Mutations in a minibinder against a HEAT repeat domain-containing protein

The target was a HEAT repeat domain-containing protein, or possibly one domain of it, with this sequence: MVNIGEDRELLKELREITKNKEIWNVVINEVAAKLNENHSDDVKAKVLWLLGEMGLNHPLEVEKYVADIASYLHDDCSKLRERSVNALGRIGRADKHLIVPYLDKIMEMRKNNVEFVFIA

The starting design was an 83-residue minibinder: MSEEEEAGRLAAVALYDIFTSEPEVRERDLEALRERYRALGLLALADDAIRAIRERSPGGLSVGEVLDIVWNEFERWLEEQEA

Predicted structure:
Amino acid sequence: MVNIGEDRELLKELREITKNKEIWNVVINEVAAKLNENHSDDVKAKVLWLLGEMGLNHPLEVEKYVADIASYLHDDCSKLRERSVNALGRIGRADKHLIVPYLDKIMEMRKNNVEFVFIA
Amino acid sequence: MSEEEEAGRLAAVALYDIFTSEPEVRERDLEALRERYRALGLLALADDAIRAIRERSPGGLSVGEVLDIVWNEFERWLEEQEA
């Protein structure tokens, strides 16, 4: 059972980290650890998004978490599946070699009944 | 996976990511992607994929639809190279 107050505080903390780019290389491990903790989908979605942003700027520091990010490509939650693809896309633009092993899994999304709508 | 197939899949994922960005960031990043693919000799692929996404994006696109659009452009381009 997810505590709404804890979610709100975690999301606030993540938003503050998002604004403070100069500490990203220091806090990447802390942010990534939240993917393996018992958190709500909303928190995990924000973590995935933030790791993508961090990986675009710090691909070497995110490298060891790419497998954890990619594990969400087949998650039951469509939001987490989309955030995984988004994060891998950002990381791959910084360093393609980090995501090449996952490209087949990513392309499986073409056959997915994903209801998330991309807004142009 | 061939290098051409890899390049097509990388383009699909990159374009999905870029098109979820704010318009000013998107245009900057599209230009950067176009330059990368120009250096690879694949500018026509990148431009066709970008055009196809823009033509079909009114009303919204899912992640799967974007990936499919880009891959179909790659397949068409690849067939033209083999002809």

All structures and binding outcomes here were estimated by computation, and none has been measured.

The site was a helical surface of the target, from Glu82 to Arg110, together with the loop at the end of its chain. The binder's first helix lay across it, with Leu10, Ala12 and Val13 against a hydrophobic patch formed by target Ile99, Leu103, Ile106 and Met107. Further along that helix, Tyr16, Asp17 and Thr20 met a more polar region around target Asn86, Arg90 and Arg93. The binder's fourth helix brought Val63, Leu67 and Trp71 to the surface, and Leu61, in the loop before it, paired its backbone with that of target Phe118.

Under G64P, the first mutation, the predicted affinity moved downward. Binder Gly64, near the start of the fourth helix, had only grazed target Met109 and Arg110. Proline packed against both and against target Phe116, but binder Asp68 lost its contact with Arg110. The extra packing apparently did not make up for the accompanying adjustment, and the starting design was kept.

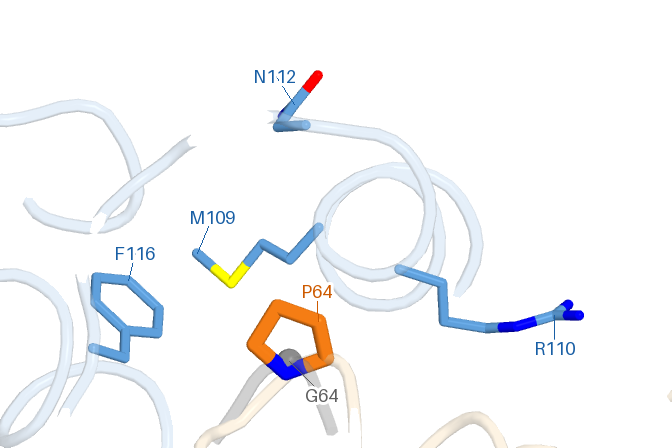
G64P beside target Met109, Arg110 and Phe116, with the old side chain in gray, the new one in orange and target residues in blue. Only one of the repeated predictions is pictured each time, with dashes for its possible hydrogen bonds; the discussion ignores those that don't recur across predictions.

T20S yielded a much looser predicted binder than the starting design. Thr20, on the binder's first helix, had hydrogen-bonded to target Asn86, and with serine the binder could not be placed reliably. Serine retains the hydroxyl, so the missing methyl group may have helped to orient it or to fill the space beside it.

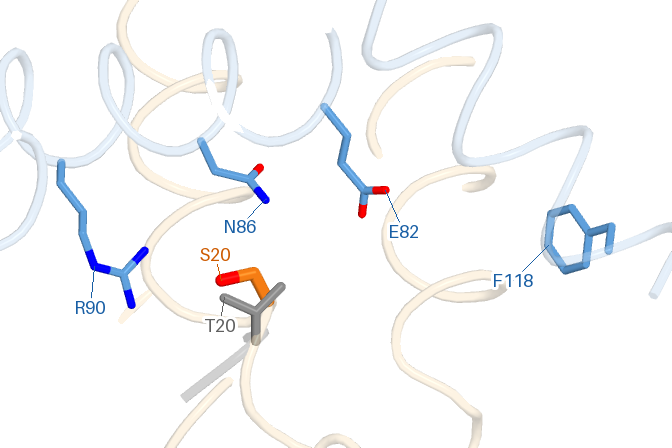
T20S with target Glu82, Asn86, Arg90 and Phe118.

With G64W, modelled engagement of the target was greatly reduced relative to the starting design. Glycine had sat at the edge of target Met109 and Arg110, and the tryptophan design gave no convincing complex. The likeliest reading is that there was too little room for an indole ring.

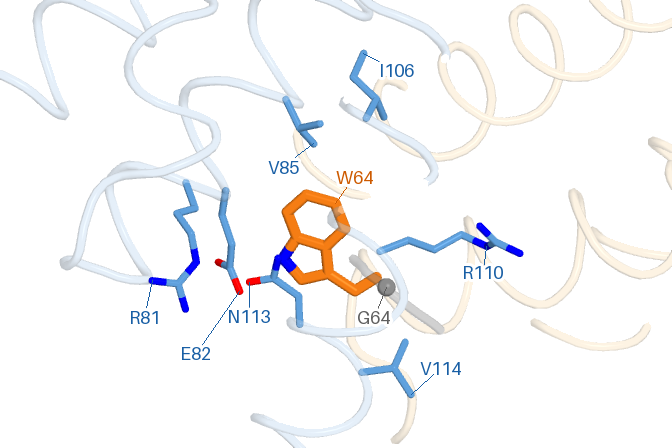
G64W with target Glu82, Val85, Arg110, Asn113 and Val114.

Under L10N, the computed affinity fell steeply. Binder Leu10 had rested against target Ile99, Leu103 and Lys96, whereas the asparagine design had no dependable bound arrangement. An amide in that largely nonpolar setting would probably give up its water without finding good hydrogen-bond partners.

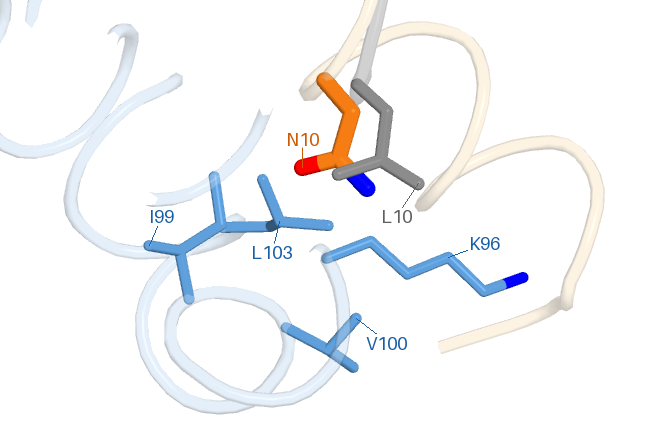
L10N, laid onto the earlier design's pose, with target Lys96, Ile99, Val100 and Leu103.

R26M gave a binder predicted to be looser than the starting design. Arg26, on the binder's second helix, had just brushed target Ala120, and methionine made no lasting contact. So faint an interaction hardly explains the result, though the arginine's charge may have mattered at longer range.

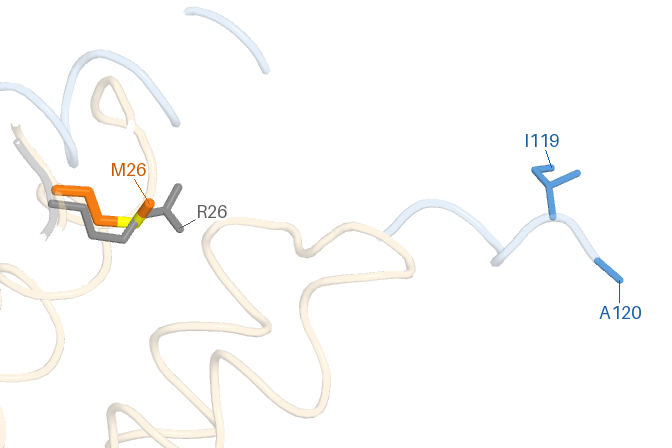
R26M with target Ile119 and Ala120.

The effect of D17L was a large reduction in predicted engagement. Binder Asp17 had formed salt bridges with target Arg90 and Arg93 and a hydrogen bond with Asn86. Leucine still lay against target Asn86, Gly89 and Arg90 but could supply none of those polar bonds. Binder Ala14 and Ile18 also left target Arg93, and binder Thr20 lost its hydrogen bond. New contacts with target Ile119 and Asn113 did not compensate, which suggests that the arginines needed a carboxylate opposite them.

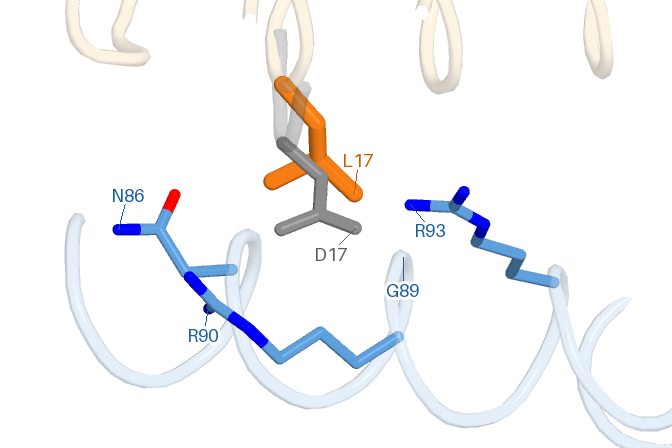
D17L with target Asn86, Gly89, Arg90 and Arg93.

Under V66I, the modelled affinity went down. Val66, on the binder's fourth helix, had packed against target Phe118, and isoleucine met Ile119 instead. Binder Phe19 and Leu61 also reached Ile119, and Leu61 gained a backbone hydrogen bond to target Val117. The larger side chain seems to have reseated the target's terminal loop less favorably.

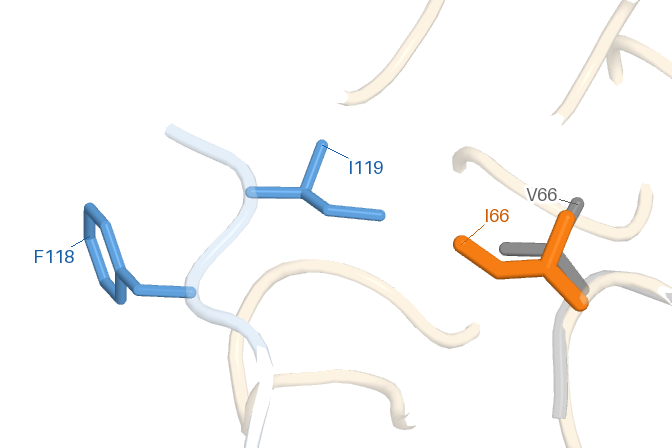
V66I with target Phe118 and Ile119.

E65L produced a far tighter predicted binder than the starting design. Neither glutamate nor leucine at this fourth-helix position was in steady contact with the target, so the effect was presumably indirect. Elsewhere, binder Arg26 now packed against target Ala120, while binder Ser57 and Ser62 hydrogen-bonded to the target backbone at Ala120 and Asn113, respectively. Leucine may have settled the part of the binder that received the terminal loop. This became the best design so far, and E65L was carried forward.

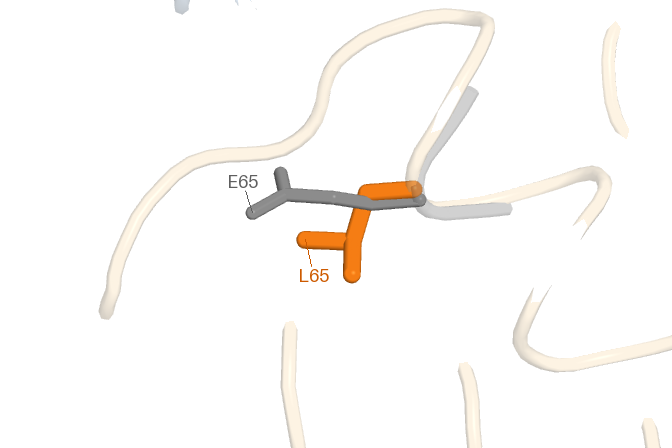
E65L, with no target residue close enough to be drawn.

With V13I added, computed engagement was comparable to that of the best design so far. Both side chains packed from the first helix onto target Ile106, and the isoleucine design showed the hydrogen bond from binder Asp17 to target Asn86 seen at the start. The patch seemed to accept another carbon without rewarding it, and valine stayed.

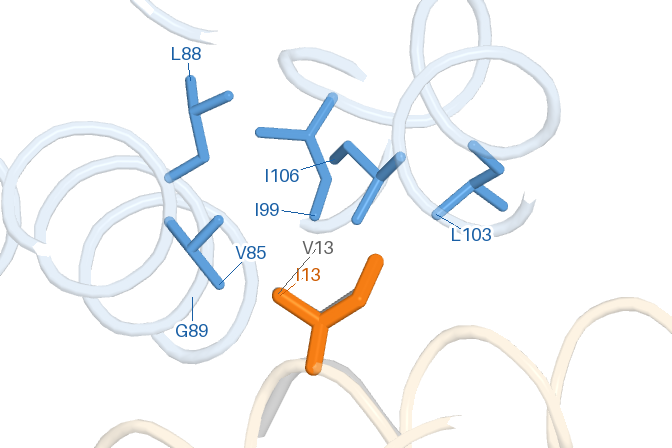
V13I with target Val85, Leu88, Leu103 and Ile106.

Under S62E, the predicted affinity dropped sharply. Ser62, in the binder loop before the fourth helix, had hydrogen-bonded to the backbone of target Asn113 and touched Val114. Glutamate held neither contact, and the binder shifted, losing the salt bridge from its Glu6 to target Lys96 and some packing against target Met107 and Phe118. A long, charged side chain was probably a poor substitute for a small hydrogen-bond donor so near the backbone.

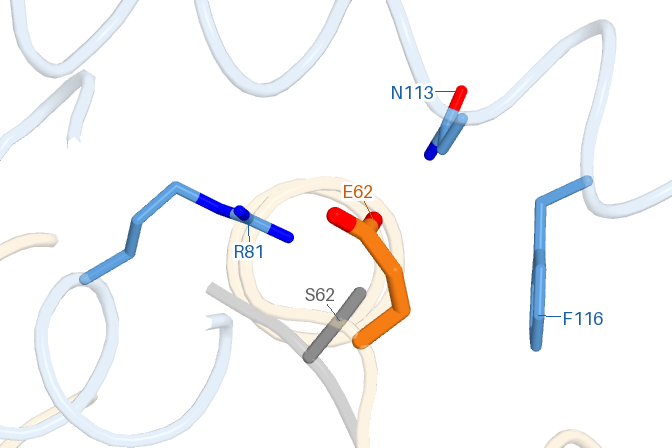
S62E, with the old binder laid onto the new pose, beside target Arg81, Asn113 and Phe116.

Y16E yielded a binder expected to be much looser than the best design so far. The ring of binder Tyr16 had lain against target Val85, Asn86 and Phe118, and with glutamate no trustworthy complex emerged. Losing that aromatic surface is a plausible cause, perhaps compounded by repulsion from target Glu82.

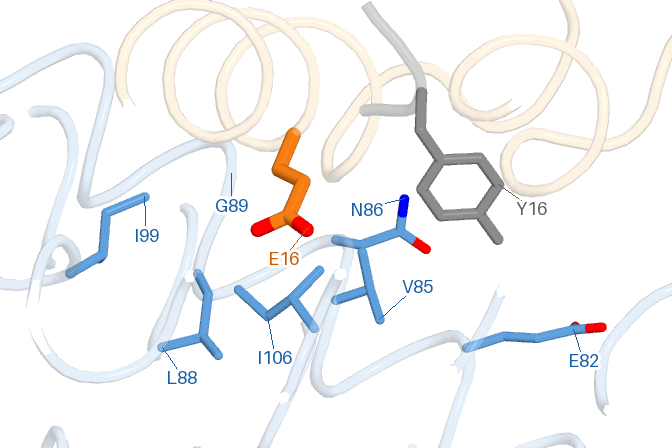
Y16E, laid onto the earlier design's pose, with target Glu82, Val85 and Asn86.

V13T severely reduced modelled engagement. Binder Val13 had packed against target Ile106, and the threonine design could not be positioned with confidence. Threonine has nearly the shape of valine, and the larger isoleucine had been tolerated, so the likely problem was a hydroxyl in a hydrophobic site.

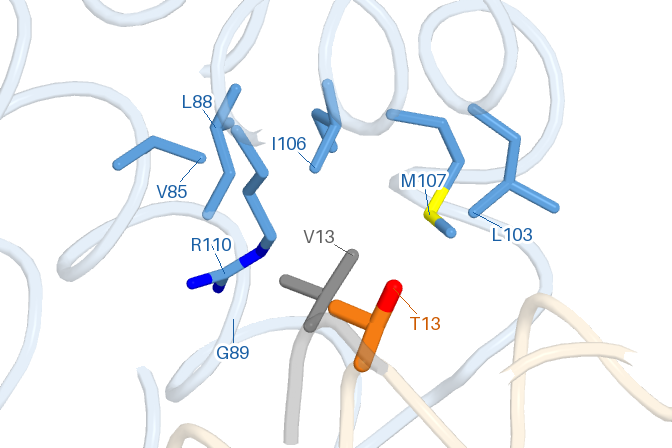
V13T with target Val85, Leu88, Leu103 and Ile106.

Under A14I, the predicted affinity moved upward. Ala14, on the binder's first helix, had packed against target Arg93, and isoleucine kept the same partner. The larger side chain may have covered more of the arginine's aliphatic stem while leaving its charged tip free for salt bridges, although the contacts alone do not establish this. The design carrying E65L+A14I became the best so far.

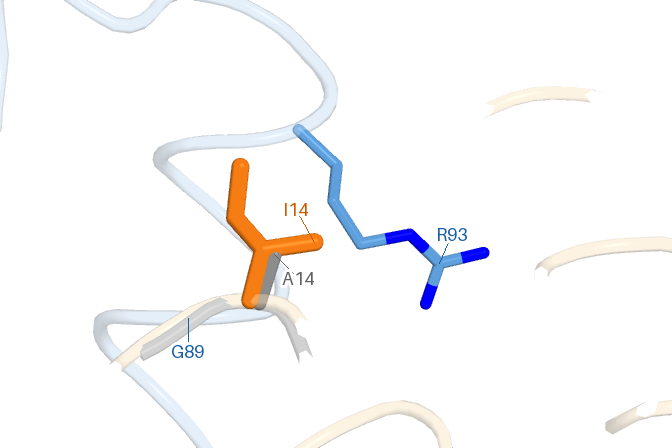
A14I with target Gly89 and Arg93.

R56E, applied to that design, gave a far looser predicted binder. Neither residue at this third-helix position made a steady target contact, yet the pose changed. Binder Tyr16, Asp17 and Ile18 lost their packing against target Phe118, Gly89 and Arg93, respectively. Binder Ser21 gained a hydrogen bond to target Arg90, and binder Arg28 formed a salt bridge with target Glu53 but also approached the like charge of Arg90. The charge reversal may have acted through the binder's own fold or its overall electrostatics.

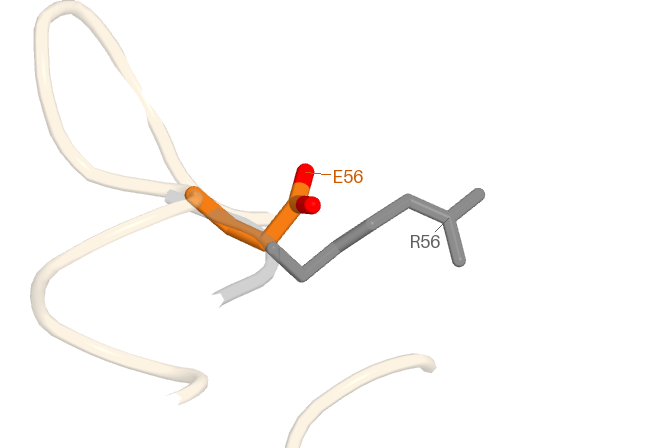
R56E, with the old binder laid onto the new pose and no target residue close enough to be drawn.

G64P, now tried on the E65L+A14I background, left computed engagement about where it was. Here binder Gly64 had made a backbone hydrogen bond with target Asn113, whereas proline, which has no amide hydrogen, packed against target Arg110. Binder Ser21 gained a hydrogen bond to target Arg90, while some packing on target Phe118 and Ala120 was lost. These changes apparently balanced, so the cost of proline seemed to depend on the background. Glycine was retained.

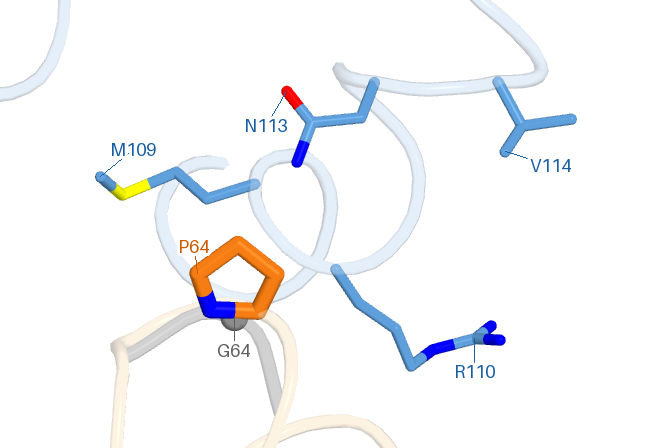
G64P with target Met109, Arg110, Asn113 and Val114.

Under S57V, the expected affinity hardly moved. Ser57, on the binder's third helix, had hydrogen-bonded to the backbone of target Ala120, and valine packed against target Ile119 instead. Binder Leu61 and Ser62 picked up contacts with the terminal loop as binder Tyr16, Thr20 and Arg26 lost theirs. It looked like an even exchange, and the mutation was not kept.

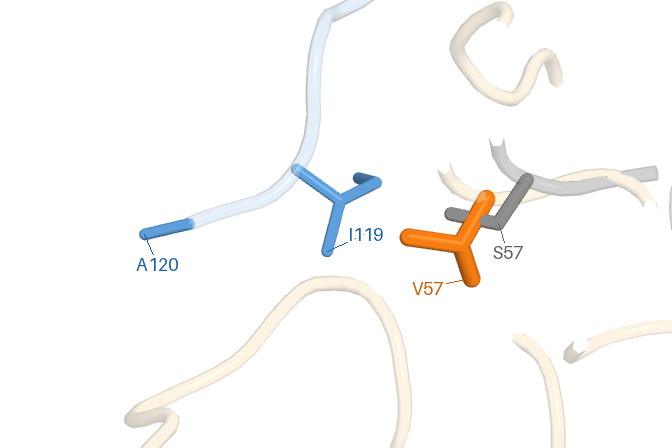
S57V with target Ile119 and Ala120.

Y16F yielded a binder predicted to be about equivalent to the best design so far. Phenylalanine preserved the packing against target Val85 and Phe118 and touched Glu82 in place of Asn86, while binder Ile18 and Val63 lost contact with target Arg93 and Glu82, respectively. The hydroxyl therefore seemed dispensable, but with nothing gained, tyrosine stayed.

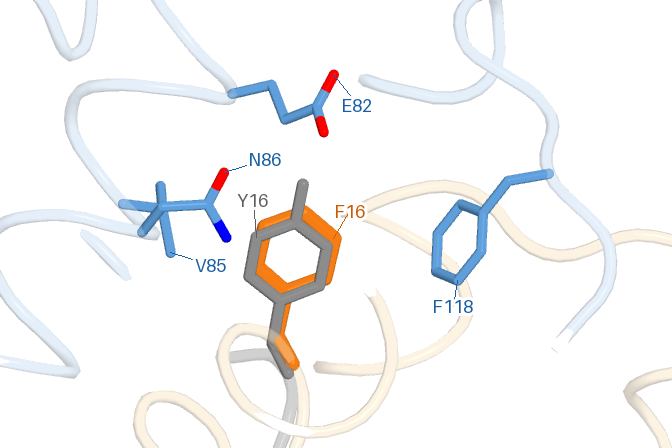
Y16F with target Glu82, Val85, Asn86 and Phe118.

With Y16R, modelled engagement fell far below that of the best design so far. Arginine might have paired with target Glu82, but without the ring that had covered target Val85 and Phe118, no reliable pose was found. Since either charge fared badly and phenylalanine was tolerated, this position appeared to need an uncharged aromatic ring.

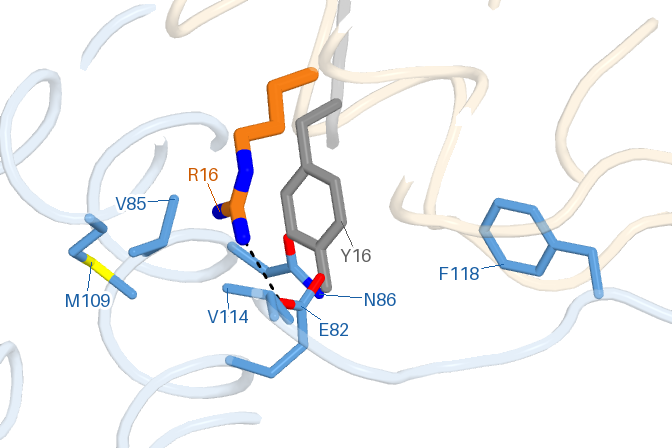
Y16R with target Glu82, Val85, Asn86 and Phe118.

Under L65A, the computed affinity declined. Binder Leu65 had only skimmed target Asn113, and alanine made no persistent contact. Binder Thr20 lost its packing against target Phe118, and binder Ser57 its hydrogen bond to target Ala120. Alanine is also uncharged and favors helices, so leucine's nonpolar bulk probably contributed something beyond removing the original glutamate. Leucine was kept.

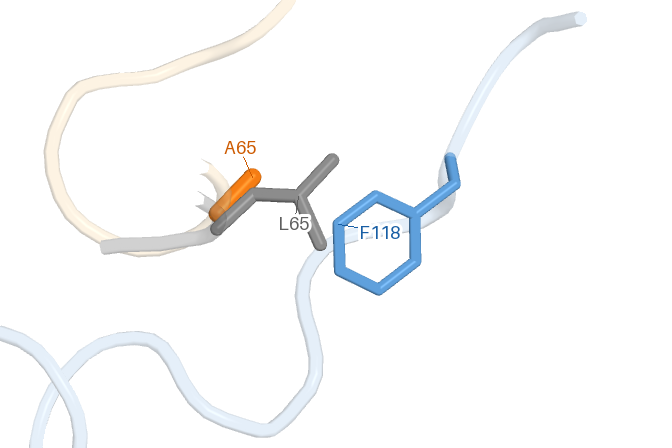
L65A with target Phe118.

The best design overall was E65L+A14I, which had a confidently modelled interface and was predicted to bind far better than the starting design. Its sequence was: MSEEEEAGRLAAVILYDIFTSEPEVRERDLEALRERYRALGLLALADDAIRAIRERSPGGLSVGLVLDIVWNEFERWLEEQEA

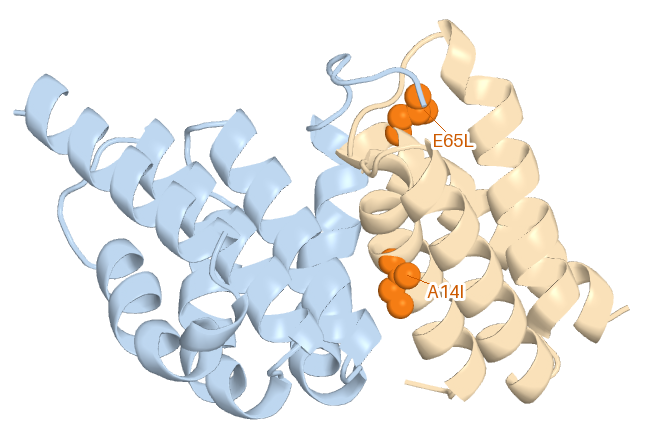
The whole final complex, with the target in pale blue, the binder in pale orange and the side chains introduced by E65L+A14I as orange spheres.

Taken together, the predictions favored a first helix that matched the changing chemistry of the site. Against the target's hydrophobic patch, that meant leucine at binder position 10 and valine or isoleucine at 13. Against target Asn86, Arg90 and Arg93, it meant aspartate at 17 and threonine at 20, with isoleucine preferred to alanine at 14. Binder position 16 called for tyrosine or phenylalanine over target Val85 and Phe118. Binder Leu61, Val63, Leu67 and Trp71 supplied further packing, and binder Glu6, Arg9, Asp29 and Asp68 made salt bridges, but none of these was varied.

Near the target's terminal loop, the predictions favored serine at binder position 62, glycine at 64, valine at 66 and leucine at 65, even though that leucine scarcely met the target. They argued against polar side chains at binder positions 10 and 13, either charge at 16, losing the carboxylate at 17, trimming 20 to serine, and placing a large ring at 64. They also disfavored glutamate at 56, 62 or 65 and methionine for arginine at 26, so residues with little direct contact could not be assumed free to change.